The binder, a nanobody, covers a patch of strands, loops and neighboring helices on a bacterial nucleoside phosphorylase domain-containing protein. All structures and binding outcomes here are computed, not measured.

Target: MKPNILACFAVEEEAKPFRKIARDYSAIQILVTGIGRNNARKATLRAIEQTSPETVFTCGFAGGLNPAHSSGKVLYACDESFPYHDSLAKAGAISASFYCAERVLITADEKETARDTTQADAVEMESGAIWEVCRESSIPCCTLRVVSDAANETLPLDFNRTLSSDHTINHAALAKELLKNPRRIPELIRFRRQISGCAEQLATVLARTVLPQIQSKP

Starting binder: QVQLQESGGGLVQAGGSLRLSCAASGTDIRFLYMGWYRQAPGKEREFVATISTGGSTEYADSVKGRFTISRDNAKNTVYLQMNSLKPEDTAVYYCAVPGSFITRRGRPRDYWGQGTQVTVSS

Structure prediction before any mutation:
Amino acid sequence: MKPNILACFAVEEEAKPFRKIARDYSAIQILVTGIGRNNARKATLRAIEQTSPETVFTCGFAGGLNPAHSSGKVLYACDESFPYHDSLAKAGAISASFYCAERVLITADEKETARDTTQADAVEMESGAIWEVCRESSIPCCTLRVVSDAANETLPLDFNRTLSSDHTINHAALAKELLKNPRRIPELIRFRRQISGCAEQLATVLARTVLPQIQSKP
Amino acid sequence: QVQLQESGGGLVQAGGSLRLSCAASGTDIRFLYMGWYRQAPGKEREFVATISTGGSTEYADSVKGRFTISRDNAKNTVYLQMNSLKPEDTAVYYCAVPGSFITRRGRPRDYWGQGTQVTVSS
Repeated sequence: MKPNILACFAVEEEAKPFRKIARDYSAIQILVTGIGRNNARKATLRAIEQTSPETVFTCGFAGGLNPAHSSGKVLYACDESFPYHDSLAKAGAISASFYCAERVLITADEKETARDTTQADAVEMESGAIWEVCRESSIPCCTLRVVSDAANETLPLDFNRTLSSDHTINHAALAKELLKNPRRIPELIRFRRQISGCAEQLATVLARTVLPQIQSKP
Repeated sequence: QVQLQESGGGLVQAGGSLRLSCAASGTDIRFLYMGWYRQAPGKEREFVATISTGGSTEYADSVKGRFTISRDNAKNTVYLQMNSLKPEDTAVYYCAVPGSFITRRGRPRDYWGQGTQVTVSS
């Protein structure tokens, strides 16, 4: 059966709140791609080849670059012809542009420079690859992402140092970063709570966008 | 508007050296993550080197130890020093802000220079 929607997330933490909603709807397929361009491309291409979805959403967290968008704001990018385009603003999403970086931007200064250079509203690591696959496959695509860290926030750790070359978590590197900066553990806990709330907001907006047009399971 | 202009390419014999320059305008490279990429005929663009805002560098395995990325903030310019050049290094070299960009309407937009040709003869 061809799903109406393939919803792509980089990690399960981003997907979890929406997965609870989506399990009642056979028209929605959820894909956890892994972090970064290569993982997103491989996983999305495989999923498209298997199920031929009618639309694709690339979803998850994004770092804020535009100071007007505080943590928790849900942002979108898609063509006017995207089947759910008119529903996005009604659901509370804000039209925005995205820089699809090859690394996590950590400091407020890095984000300010990226904003000045690109004029993008937010930064993330997966949409570029997913959009490319969708364009190659002639499938409509939308980015729908929640601001996890506002433009003026510096992340509690350099998360780039906690990833292996294949963008999986390097547990030894994570332990090393925490040992170097144990004062950062309370900040990391607070940040984790913040992004958990962001994942709930994303799920709410995505559901509001798509559910009115699709049927639940009996 | 951000513009990136590469220079310094040319023909060189194997074992030789070249220094590529990327002059930026419309932005301040002091706080910008910058990269060099290359594309040989019939191949995809590939990563060569990056330099972070803090000065940390990364290199493709194929160029480690031979190439050095650096910047001169006073000249708003990024460099790629290429030593011990091999015929396999023959490509068009691009300076770029790494990554890709999606407009509000879902259109891709890139911040890449026009490229400079490097040809290494055997």

Residues are numbered sequentially along each chain, not by an antibody scheme. Each variant makes swaps in the best binder so far, the incumbent, and is compared with it.

Does S100A make the binder less effective? S100, in CDR3, shares a backbone hydrogen bond with target C100.

Result: No; it is predicted to be about equally effective. Alanine keeps the bond, so the hydroxyl seems dispensable. The incumbent stays.

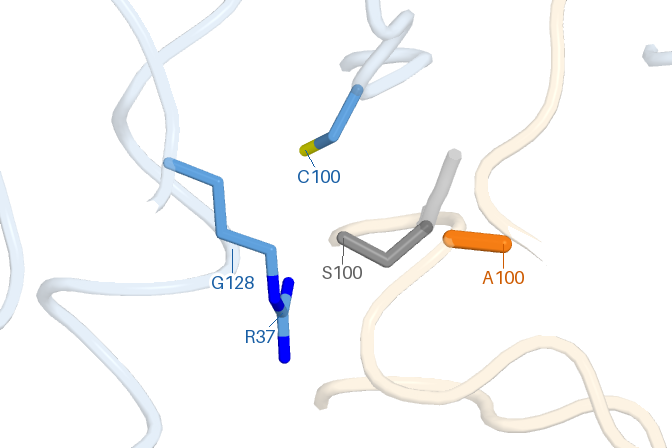
S100A near target R37, C100 and G128, with the old side chain gray, the new one orange and target residues blue. Throughout, dashed lines are the polar contacts of just the one model drawn; some don't hold up in repeat predictions, and the text doesn't count them.

Do F101G and R104L together improve, impair or maintain binding? In CDR3, F101 rests on target Y99 and T118. R104 hydrogen-bonds to the target backbone at C78 and S95, lies against A96 and S97, and salt-bridges D121.

Result: They likely maintain predicted binding, and the incumbent stays. Glycine only grazes the target, and leucine keeps just the packing. The contacts do not explain why these losses are tolerated.

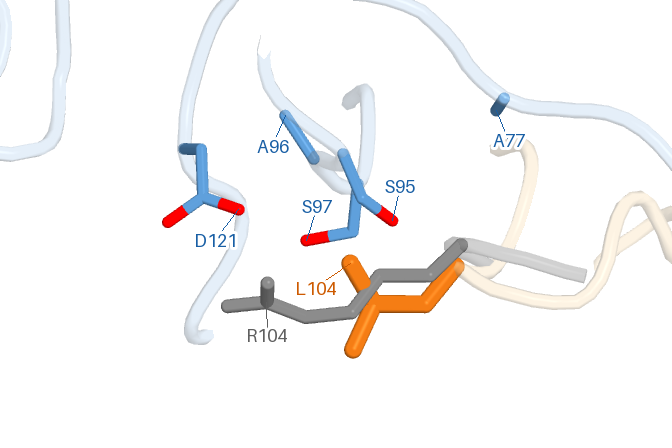
R104L near target S95, A96, S97 and D121.

Imagine changing only Y33K in CDR1, where tyrosine leans on target R103. How would affinity compare?

Result: Predicted affinity is comparable, so the swap is not kept. Lysine lies against target E102 but also near R37, and the opposing charge effects may cancel.

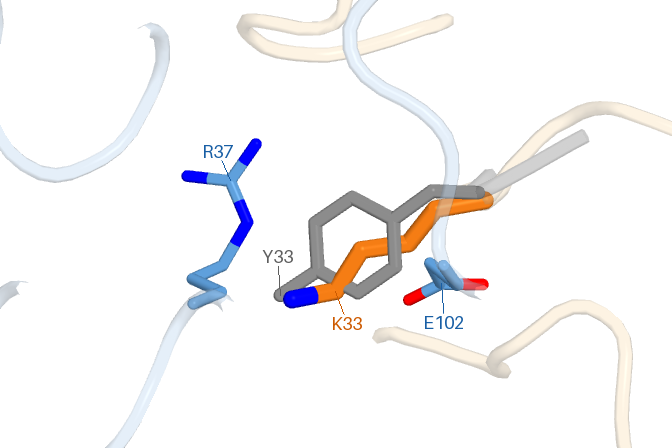
Y33K near target R37 and E102, with the old binder overlaid on the new pose.

Do T27D and D28T in CDR1 weaken binding? T27 hydrogen-bonds to target T117, while D28 brushes T113.

Result: No; predicted binding is about the same, and the incumbent stands. Neither new residue makes steady contact, suggesting that the old contacts contribute little.

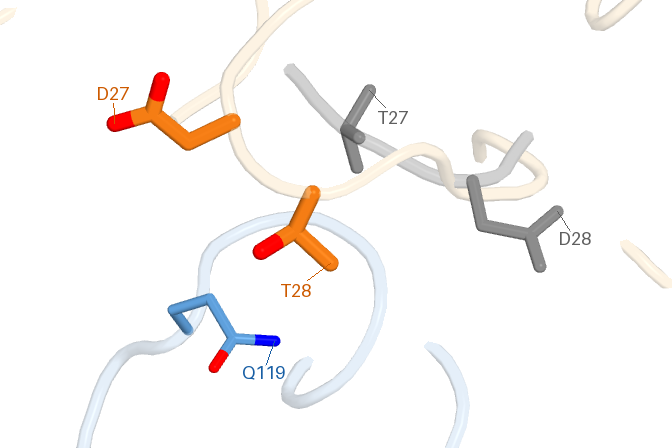
T27D and D28T near target Q119, with the old binder overlaid on the new pose.

Does P108L improve, impair or maintain binding? This CDR3 proline only grazes target R135.

Result: It likely improves predicted binding and becomes the incumbent. The pose shifts, leucine settles against target W131 and E132, and binder G99 gains a backbone hydrogen bond to target R37. Covering the tryptophan with a hydrophobic side chain plausibly helps.

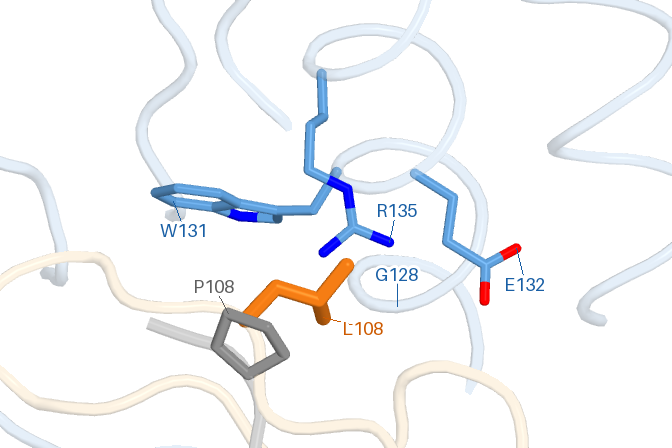
P108L near target W131, E132 and R135.

How would affinity compare with G106M alone? This CDR3 glycine lightly touches target C78, D79 and W131.

Result: Predicted affinity is far lower, with no reliable binding pose, and the swap is dropped. The loop may need glycine's small size or backbone flexibility here.

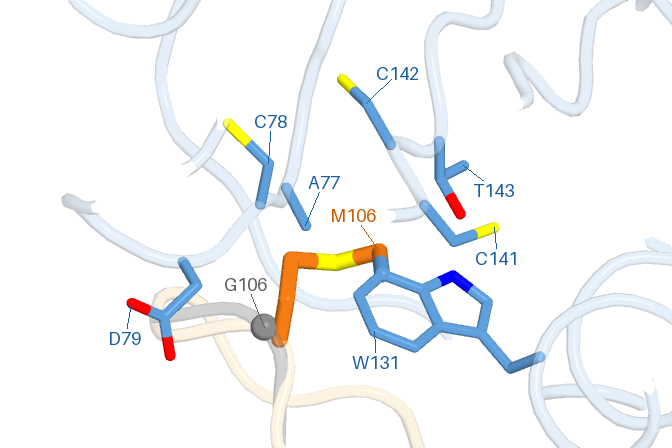
G106M near target C78, D79 and W131.

Do F101I and L108F make the binder less effective? F101 now rests on target S97, T118 and A120, and L108 on W131 and E132.

Result: Yes, it is predicted to be less effective, so neither is kept. Isoleucine contacts target Y99 and T118, while phenylalanine extends the packing to G128 and R135. Binder G99 loses its hydrogen bonds to target R37 and E132. Either swap could be responsible.

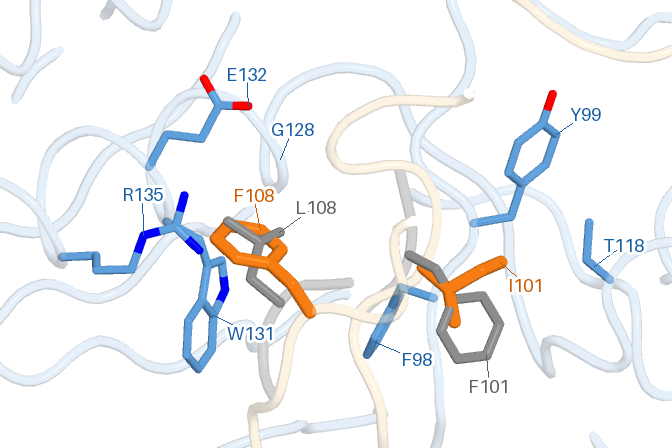
F101I and L108F near target Y99, T118, W131 and E132.

What does L108M do to binding, given leucine's place against target W131 and E132?

Result: It likely impairs predicted binding, and leucine stays. Methionine also reaches target R135, but binder G99 loses its bond to target E132, and binder I102 leaves target S127. Leucine's compact, branched shape may fit better than a longer chain.

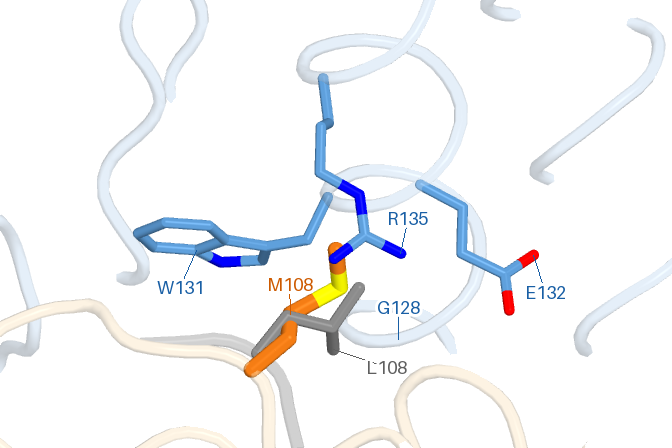
L108M near target W131, E132 and R135.

Imagine combining F101M with G106N. F101 lies on target S97, T118 and A120, and G106 skims C78, D79 and W131. How would affinity compare?

Result: Predicted affinity is far lower, and the incumbent stays. Methionine contacts target Y99, T118 and A120. Asparagine hydrogen-bonds to target C78, but binder R105 loses its backbone bond to target D79. Losing glycine is the suspect, given G106M, though F101M may contribute.

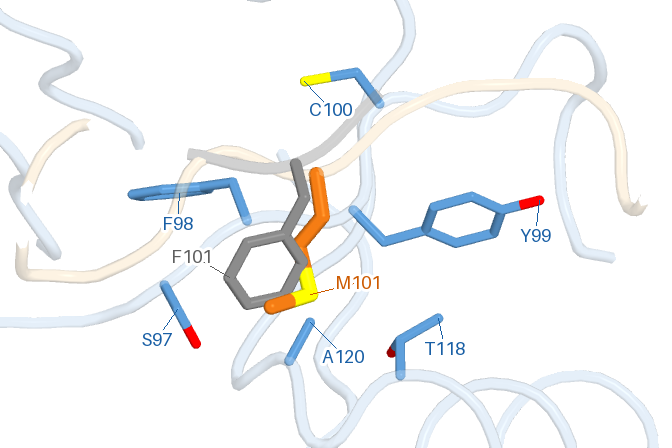
F101M near target S97, Y99, T118 and A120.

Does I102F weaken binding? This CDR3 isoleucine pairs its backbone with target F98 and nestles against C100, S127 and W131.

Result: Yes, predicted binding is weaker, and isoleucine stays. Phenylalanine keeps the backbone bond and packs on target G128 and W131, but the pose shifts and binder Y33 and T53 lose their packing on target E102. The ring may be too bulky.

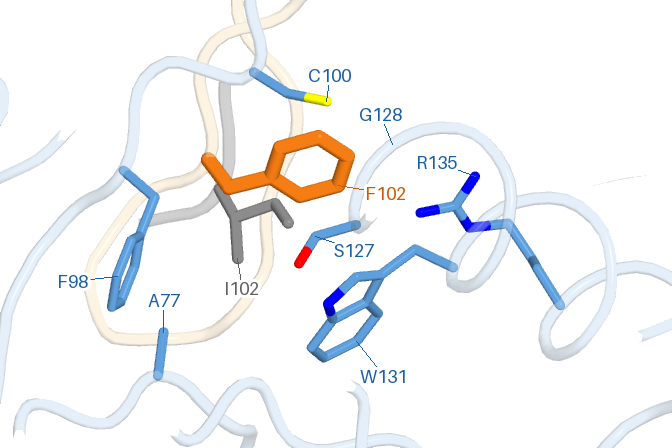
I102F near target F98, S127, G128 and W131.

Do L32N and S100A improve, impair or maintain binding? L32, in CDR1, now has no steady contact, and S100 pairs its backbone with target C100.

Result: They likely improve predicted binding, and both enter the incumbent. Asparagine hydrogen-bonds to target Y99, alanine keeps the pairing, and binder F31 gains a backbone bond to target E102. S100A was neutral earlier, which points toward L32N, although that swap is never tested alone.

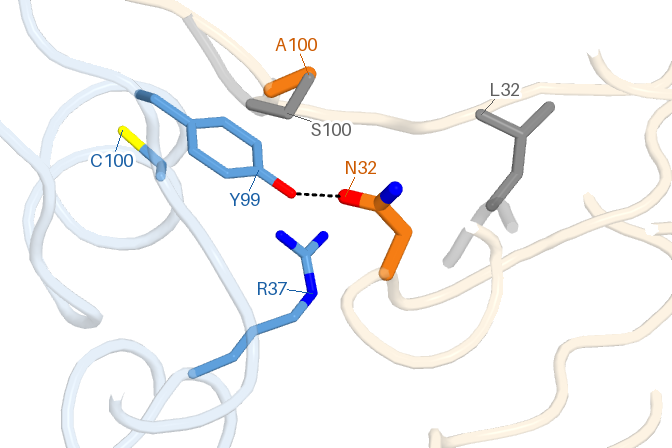
S100A and L32N near target R37, Y99 and C100.

How would affinity compare with D28I and T53S? D28 has no steady contact, while T53, in CDR2, touches target E102 and makes a backbone hydrogen bond to it.

Result: Predicted affinity is higher, and both are carried forward. Isoleucine lies against target Y99, serine adds a hydrogen bond to E102, and binder N32 now bonds to the backbone of target C100. Hydrophobic packing and polar pairing could each contribute.

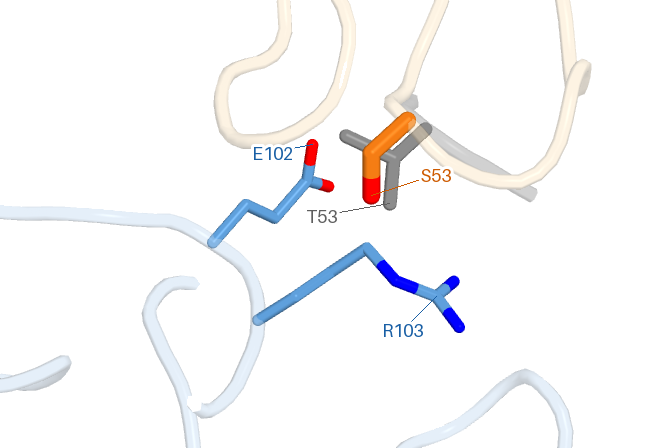
T53S near target E102 and R103.

Does A100V make the binder less effective? A100 holds the backbone bond to target C100.

Result: Yes, it is predicted to be less effective, so alanine stays. Valine keeps the bond and adds contact with target Y99. Since serine and alanine are both tolerated, a branched side chain may crowd this spot.

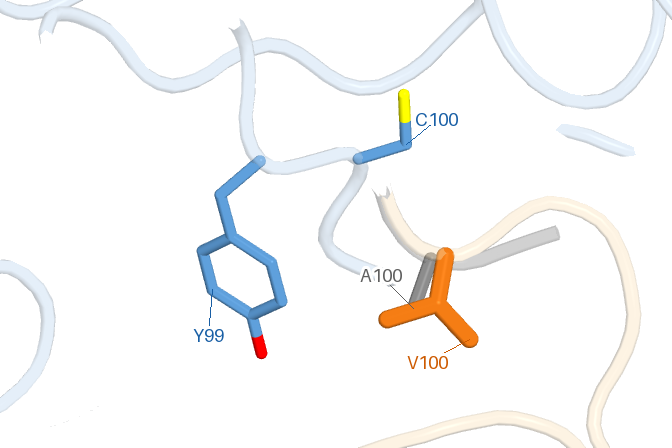
A100V near target Y99 and C100.

What do I102T and T103K in CDR3 do to binding? I102 bonds to target F98 and packs against C100, S127 and W131, while T103 brushes A77, A96 and S97.

Result: They likely impair predicted binding severely, leaving no dependable pose, and are discarded. Threonine may weaken a hydrophobic anchor, or lysine may not fit; their effects cannot be separated.

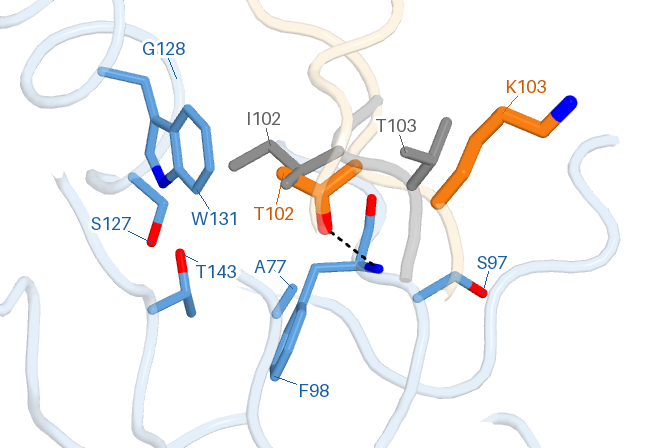
I102T and T103K near target A77, S97, F98 and W131.

Imagine changing only I28F, where isoleucine rests on target Y99. How would affinity compare?

Result: Predicted affinity is roughly unchanged, and isoleucine stays. Phenylalanine touches target Y99 and also T117, so extra bulk seems tolerated without helping.

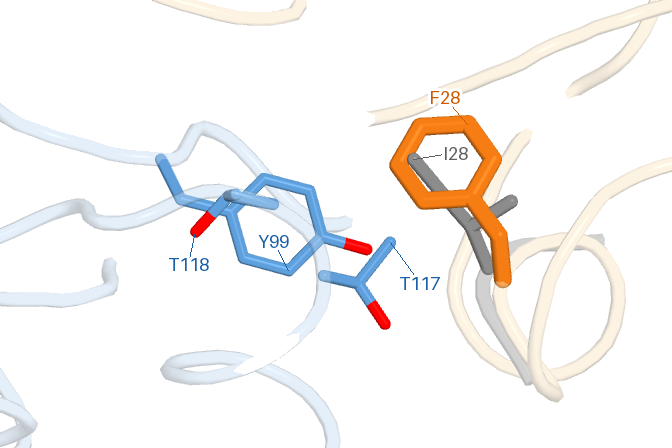
I28F near target Y99, T117 and T118.

Does Y33K weaken the present incumbent? Y33 now packs against and hydrogen-bonds to both target R37 and E102, the latter through its backbone.

Result: No, predicted binding is stronger, and the swap is kept. Lysine retains the backbone bond to target E102 but sits near the like-charged R37, so the contacts do not explain the gain. Its earlier neutral outcome suggests that the surrounding binder matters.

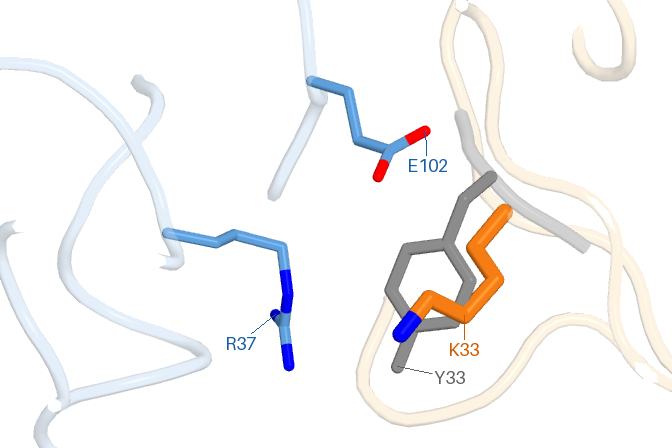
Y33K near target R37 and E102.

Do G26V and F31P in CDR1 improve, impair or maintain binding? G26 grazes target T113 and T117. F31 pairs its backbone with target E102 and rests on R103, L105 and E110.

Result: They likely impair predicted binding greatly, and the incumbent stays. Valine makes no steady contact, proline only brushes target E102, and binder N32 loses its bonds to target Y99 and C100. Proline lacks both an aromatic ring and a backbone NH, a plausible cause, though G26V may share responsibility.

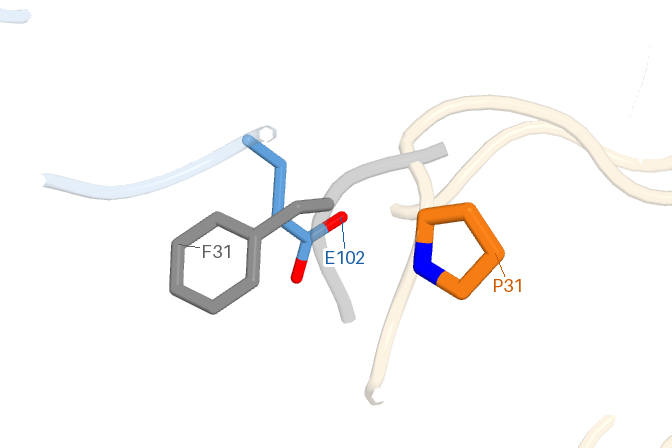
F31P near target E102, with the old binder overlaid on the new pose.

The best design carries D28I, L32N, Y33K, T53S, S100A and P108L, and is predicted to bind far better than the starting binder.

Final binder: QVQLQESGGGLVQAGGSLRLSCAASGTIIRFNKMGWYRQAPGKEREFVATISSGGSTEYADSVKGRFTISRDNAKNTVYLQMNSLKPEDTAVYYCAVPGAFITRRGRLRDYWGQGTQVTVSS

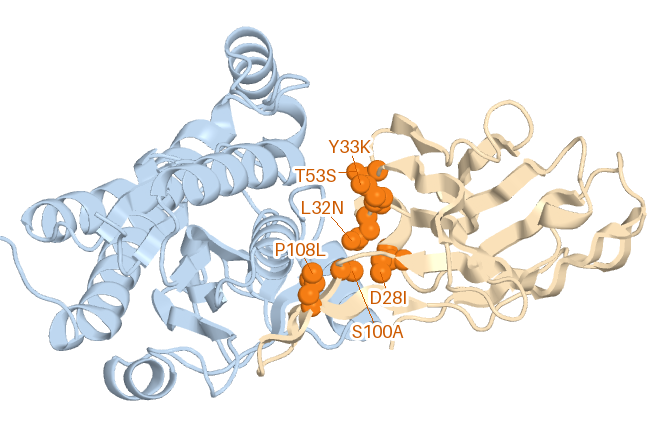
The final complex, with the target pale blue, the binder pale orange and changed side chains as orange spheres.

For this target, the predictions favor a CDR3 that pairs its backbone with target C78, D79, F98 and C100. They favor a small residue at binder position 100, glycine at 106, and isoleucine at 102 and leucine at 108 against target W131. Binder F101 and R104 also contact the target, but replacing both was tolerated early on.

Around target Y99 and E102, the favored binder has an aromatic F31 and the small hydrogen-bonding side chains N32 and S53, though each was tested only in paired swaps. Position 28 accepts isoleucine or phenylalanine, and lysine at 33 helps only in the later design. The predictions argue against valine at 100, phenylalanine at 102, methionine at 106 or 108 and, less certainly, proline at 31. Extra contacts alone do not make a better predicted binder.